# An antibody Fv against a bacterial DUF503 domain-containing protein

The binder covers a mixed surface on this bacterial DUF503 domain-containing protein, made up of helix faces, part of a strand and neighbouring loops. Charged and polar side chains lie among glycines and a few hydrophobic residues.

Target sequence: MVVGIMTVEIFLGDAFSLKEKRQVVKSVIERLKNRFNVSVAEVGKQNDLQWAVIGMACVSNSTEHVESQMDHILNFMNGDGRFSVEEIEREVQHF

Starting Fv: VH: QVQLVQSGAEVKKPGASVKVSCKAFGYTLTRYVVHWVRQAPGQGLEWVGWINPYNGVTNYAQKFQGRVTMTRDTSISTAYMELSRLRSDDTAVYYCARNEYLSFNVKIWGQGTMVTVSS VL: DIQMTQSPSSVSASVGDRVTIACRASESILNYLNWYQQRPGKAPQLLIYAASNLESGVPSRFSGSGSGTDFTLTINSLQPEDFATYYCQQLFDFRRTFGGGTKLEIK

All structures and binding effects here are computed predictions, plausible but unmeasured. Numbering runs sequentially along each chain and follows no antibody scheme. Each variant is compared with the working design, meaning the best design so far.

## Heavy-chain CDR-H3

Heavy-chain F104L gives a large gain in predicted affinity. The phenylalanine lies against target R31, D80 and R82, and leucine keeps the same partners, so the smaller, more flexible side chain may simply fit them better.

The surrounding interface also shifts. Heavy-chain V33 meets target G79, and heavy-chain N52 and N55 gain hydrogen bonds to target N78. Heavy-chain L102 leaves target L12, while light-chain F92 and R96 lose hydrogen bonds to target R31 and D80, respectively. F104L enters the working design.

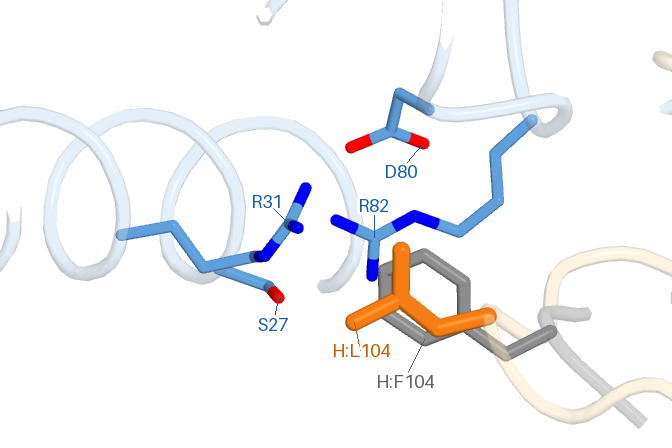
Heavy-chain F104L, with the old side chain in gray, the new one in orange, and target S27, R31, D80 and R82 in blue. Only one of the repeated predictions is pictured each time, with dashes for its possible hydrogen bonds; only those that persist from model to model count as bonds in the text.

There is reason to expect that heavy-chain S103D leaves binding about as strong as before. Serine only grazes target R82, and so does aspartate. An acid near an arginine could form a salt bridge, but none appears here, and the working design keeps serine.

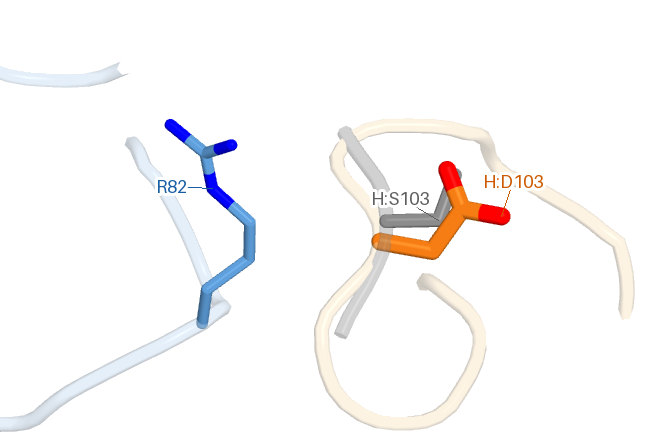
Heavy-chain S103D beside target R82.

When introduced into this binder, heavy-chain L104Y is predicted to impair binding severely. Tyrosine still rests against target R31 and R82 but loses leucine's contact with target D80. Phenylalanine also fares much worse than leucine, which suggests that a bulky aromatic ring suits this spot poorly, with or without a hydroxyl. Leucine stays.

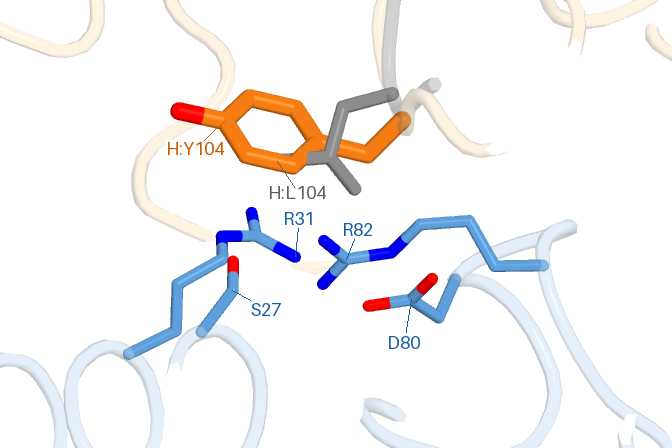
Heavy-chain L104Y with target S27, R31, D80 and R82.

Relative to the working design, heavy-chain Y101R makes the modelled interaction stronger. Tyrosine lies against target D14 and hydrogen bonds to its backbone and to target E20. Arginine preserves the D14 contacts, adds contact with target F16 and forms a salt bridge with E20.

A long, positively charged side chain plausibly suits this acidic patch because it can hold the backbone while pairing with the carboxylate. Light-chain F94 loses contact with target F76, but the balance is favorable and Y101R is carried forward.

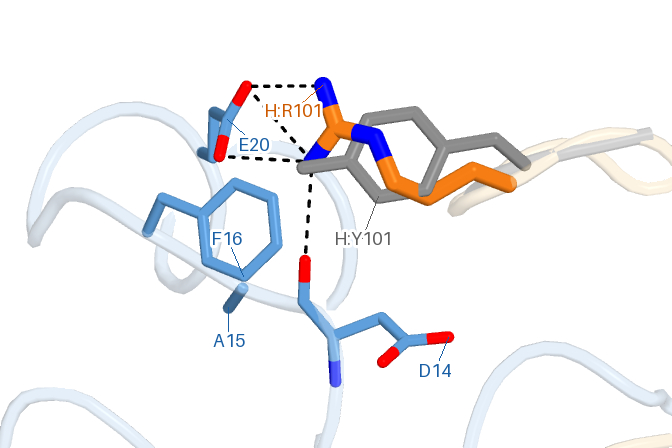
Heavy-chain Y101R with target D14, A15, F16 and E20.

## Light-chain CDR-L1

By the model's reckoning, the light-chain Y32R variant is a far weaker binder than the working design. Tyrosine lies along target R31 and hydrogen bonds to target N34. The arginine variant cannot be placed reliably on the target, so its contacts are unknown. Repulsion from target R31 is one possible cause, inferred only from the earlier structure. The edit is dropped.

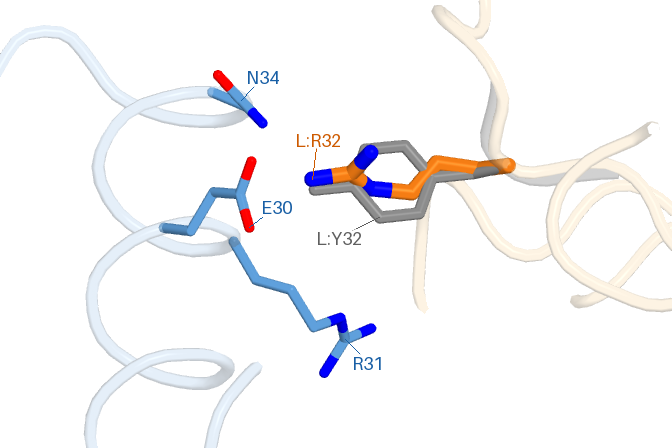
Light-chain Y32R, with the variant laid onto the earlier design's pose, near target E30, R31 and N34.

## Heavy-chain CDR-H1 and CDR-H2

With heavy-chain V33T, the Fv is expected to be a poorer binder than the working design. Valine sits against target G79 and G81. Threonine, similar in shape but polar, trades those contacts for a hydrogen bond to the backbone of target N78.

Heavy-chain W50, N52 and Y54 also gain contacts with target N75, N78 and V85, respectively, yet these do not compensate. Glycines leave the backbone open to close approach, and a nonpolar side chain fitted against them may be worth more than the added bonds. Valine is retained.

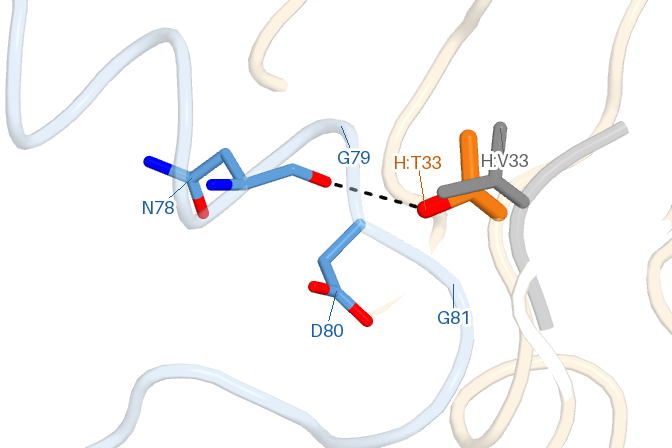
Heavy-chain V33T with target N78, G79, D80 and G81.

Heavy-chain N52I brings a large loss in predicted affinity. Asparagine hydrogen bonds to the backbone of target N78, whereas isoleucine has no polar side-chain group and finds no lasting partner. Heavy-chain N55 and V57 also let go of target N78, and heavy-chain Y54 leaves target S84.

New light-chain contacts with target S27 and E30 do not make up the difference. A polar link from position 52 to the target backbone seems to help seat the whole CDR-H2 loop, and the asparagine stays.

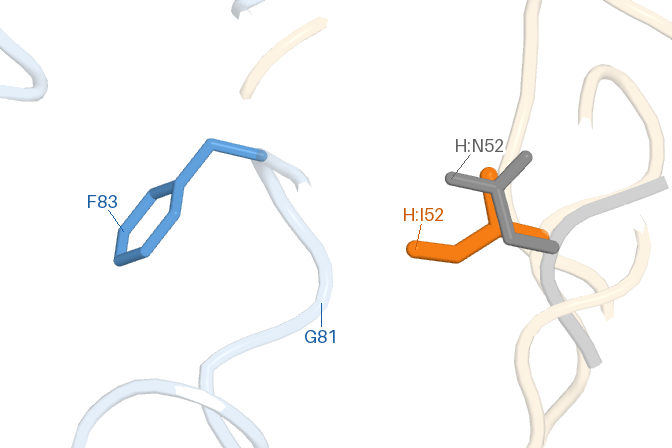
Heavy-chain N52I, with the old binder laid onto the new pose, near target G81 and F83.

Heavy-chain N55Y can be expected to make binding much weaker. The asparagine's hydrogen bond to target N78 disappears, and tyrosine instead reaches target V85, touching it and bonding to its backbone. Meanwhile, heavy-chain Y54 comes away from target S84 and E86, and heavy-chain Y32 from target D14.

Although the light chain gains contacts with target E30 and R31, the large ring appears to win its place on the strand at its neighbour's expense. The working design is unchanged.

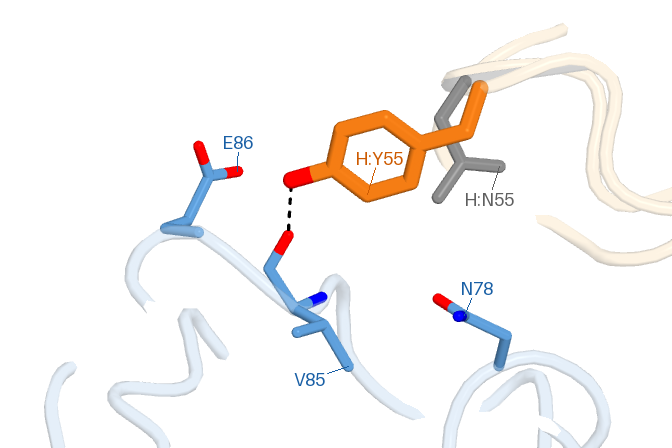
Heavy-chain N55Y with target N78, V85 and E86.

Placed in this binder, heavy-chain R31Y has little predicted effect on binding. The arginine touches target G13, hydrogen bonds to its backbone and forms a salt bridge with target D14. Tyrosine gives up the polar links and lies against target F11 and G13.

Elsewhere, heavy-chain N52 gains a hydrogen bond to target N78, light-chain F94 meets target N75, and light-chain R96 bonds to the backbone of target D80. Gains and losses apparently cancel, and arginine is kept.

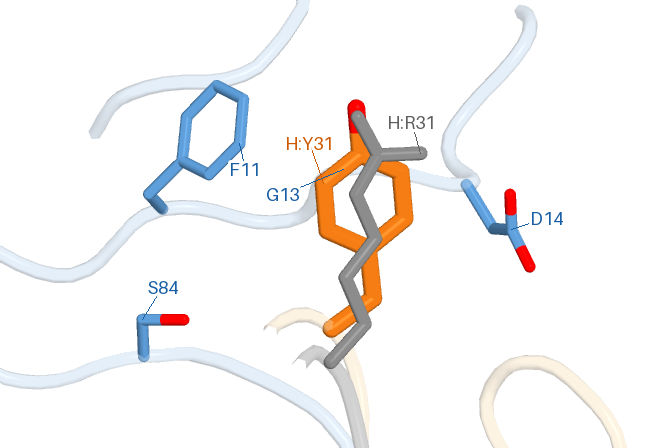
Heavy-chain R31Y with target F11, G13, D14 and S84.

## Heavy-chain contacts with the target backbone

Compared with the working design, heavy-chain R101H makes the computed interaction far weaker. Histidine keeps the hydrogen bond to the backbone of target D14 and still touches target D14 and F16, but the salt bridge with target E20 is gone.

Histidine is shorter and mostly uncharged at neutral pH. Both tyrosine and arginine reach E20, so losing that partner is the likely cost, and an added bond from heavy-chain N52 to target N78 does not offset it. Arginine remains.

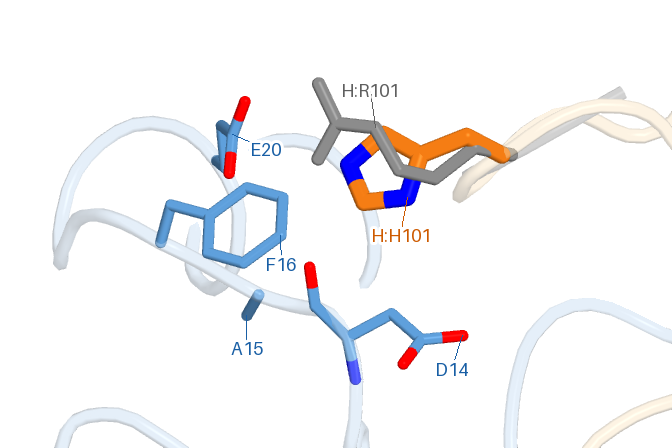
Heavy-chain R101H with target D14, A15, F16 and E20.

As modelled, the heavy-chain N52H variant binds about as well as the working design. Histidine gives up the bond to the backbone of target N78 but bonds to the backbone of target F83, while resting against target N78 and S84. Heavy-chain W50 gains contact with target N75, and light-chain F94 with target N75 and F76.

Unlike isoleucine, histidine preserves a polar link to the backbone, which may be why it is tolerated. With no clear advantage, it is not carried forward.

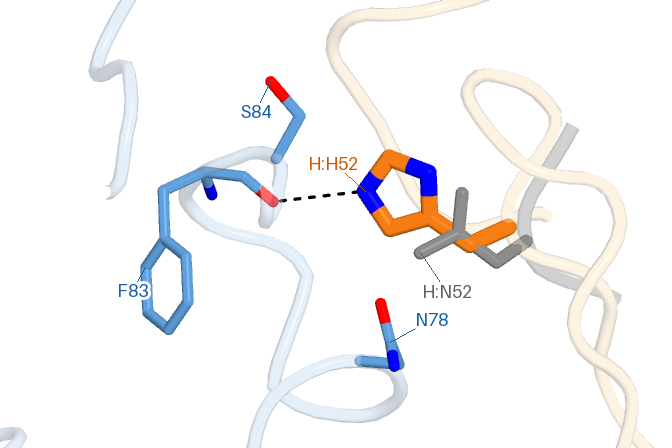
Heavy-chain N52H with target N78, F83 and S84.

## Light-chain CDR-L3

Light-chain F94T yields what is predicted to be a better binder than the working design. Phenylalanine only brushes target N75 and F76, whereas the smaller threonine settles against F76. Heavy-chain W50 now meets target N75, the backbone of heavy-chain T58 hydrogen bonds to that same residue, and heavy-chain N52 adds a bond to target N78.

Removing the ring may let this helix sit closer to the heavy chain. Light-chain D93 loses its close packing with target R35, and light-chain R96 its bond to the backbone of target G79. F94T joins the working design.

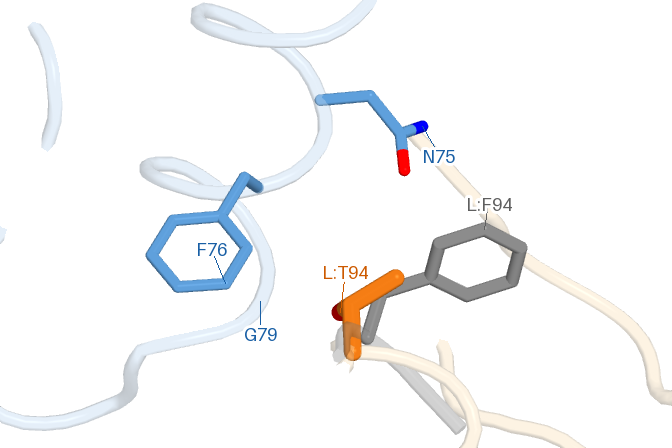
Light-chain F94T with target N75, F76 and G79.

## The heavy chain along target D80 to E86

Heavy-chain L104D leaves predicted affinity roughly level. Leucine touches target R31, D80 and R82. Aspartate forms a salt bridge with target R31 and a hydrogen bond to the backbone of target G81, but it also presses a negative charge against target D80, and heavy-chain N52 loses a bond to target N78.

These effects plausibly balance. Leucine and aspartate are both compact and branched, so size may matter more here than hydrophobicity. The working design keeps leucine.

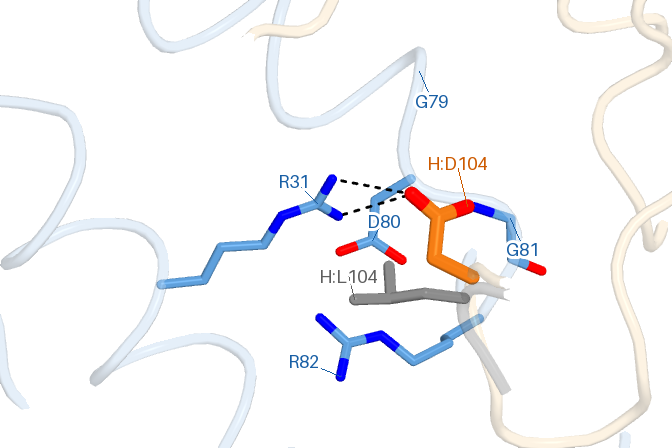
Heavy-chain L104D with target R31, G79, D80, G81 and R82.

There is reason to expect much weaker binding from heavy-chain N99H. Asparagine touches target G81 and hydrogen bonds to its backbone, while histidine keeps the contact without the bond. Heavy-chain Y54 loses its contact with target S84 and its bond to target E86, and heavy-chain R101 leaves target F16.

The light chain gains contacts with target S27 and R31, suggesting that the larger ring shifts the Fv away from its heavy-chain footing. The edit is set aside.

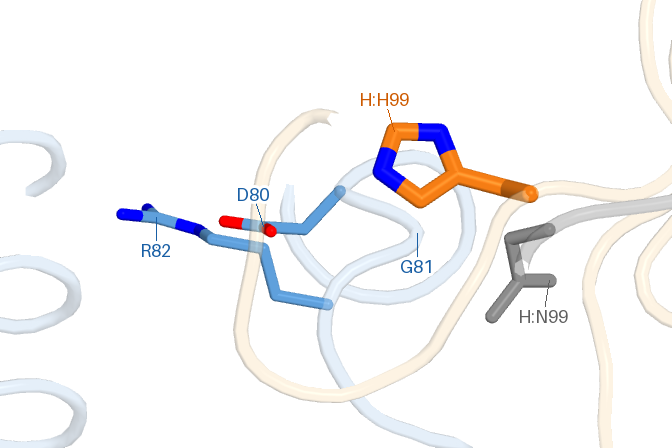
Heavy-chain N99H, with the old binder laid onto the new pose, near target D80, G81 and R82.

Introduced into this binder, heavy-chain Y54F makes no appreciable difference to computed binding. Both rings lie against target S84 and E86, and only the hydroxyl's hydrogen bond to E86 is lost. The ring probably supplies most of this position's value, perhaps because water can satisfy the glutamate just as well. Tyrosine stays.

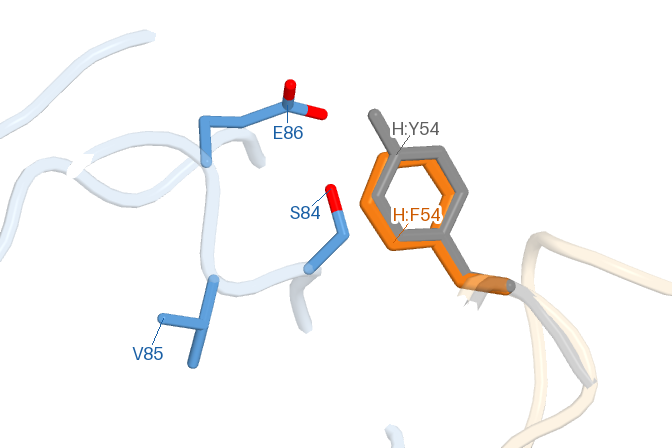
Heavy-chain Y54F with target S84, V85 and E86.

## The whole interface

The best design overall combines heavy-chain Y101R/F104L with light-chain F94T. It is predicted to bind far better than the starting Fv, and its interface is modelled with confidence.

Final Fv: VH: QVQLVQSGAEVKKPGASVKVSCKAFGYTLTRYVVHWVRQAPGQGLEWVGWINPYNGVTNYAQKFQGRVTMTRDTSISTAYMELSRLRSDDTAVYYCARNERLSLNVKIWGQGTMVTVSS VL: DIQMTQSPSSVSASVGDRVTIACRASESILNYLNWYQQRPGKAPQLLIYAASNLESGVPSRFSGSGSGTDFTLTINSLQPEDFATYYCQQLFDTRRTFGGGTKLEIK

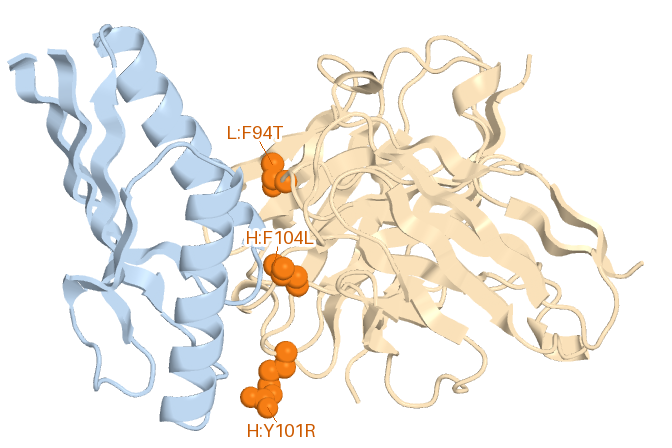
The whole final complex, with the target in pale blue, the binder in pale orange and the side chains that differ from the start as orange spheres.

In CDR-H3, the predictions favor a long, positive side chain at heavy-chain 101, able to reach both the backbone of target D14 and the charge of target E20. Histidine falls well short. At heavy-chain 104, among target R31, D80 and R82, they favor a compact residue such as leucine or aspartate over phenylalanine or tyrosine.

Around target N78 to G81, they favor modest size and well-placed hydrogen bonds: asparagine at heavy-chain 55 and 99, asparagine or histidine at heavy-chain 52, and nonpolar valine at heavy-chain 33 against the glycines. The edits to avoid here put a ring at 55 or 99, isoleucine at 52 or threonine at 33.

On the light chain, the predictions prefer threonine to phenylalanine at 94, beside target F76, and strongly prefer tyrosine to arginine at 32, beside target R31 and N34. They allow more freedom at heavy-chain 31, 54 and 103, where the alternatives tried leave modelled binding about the same.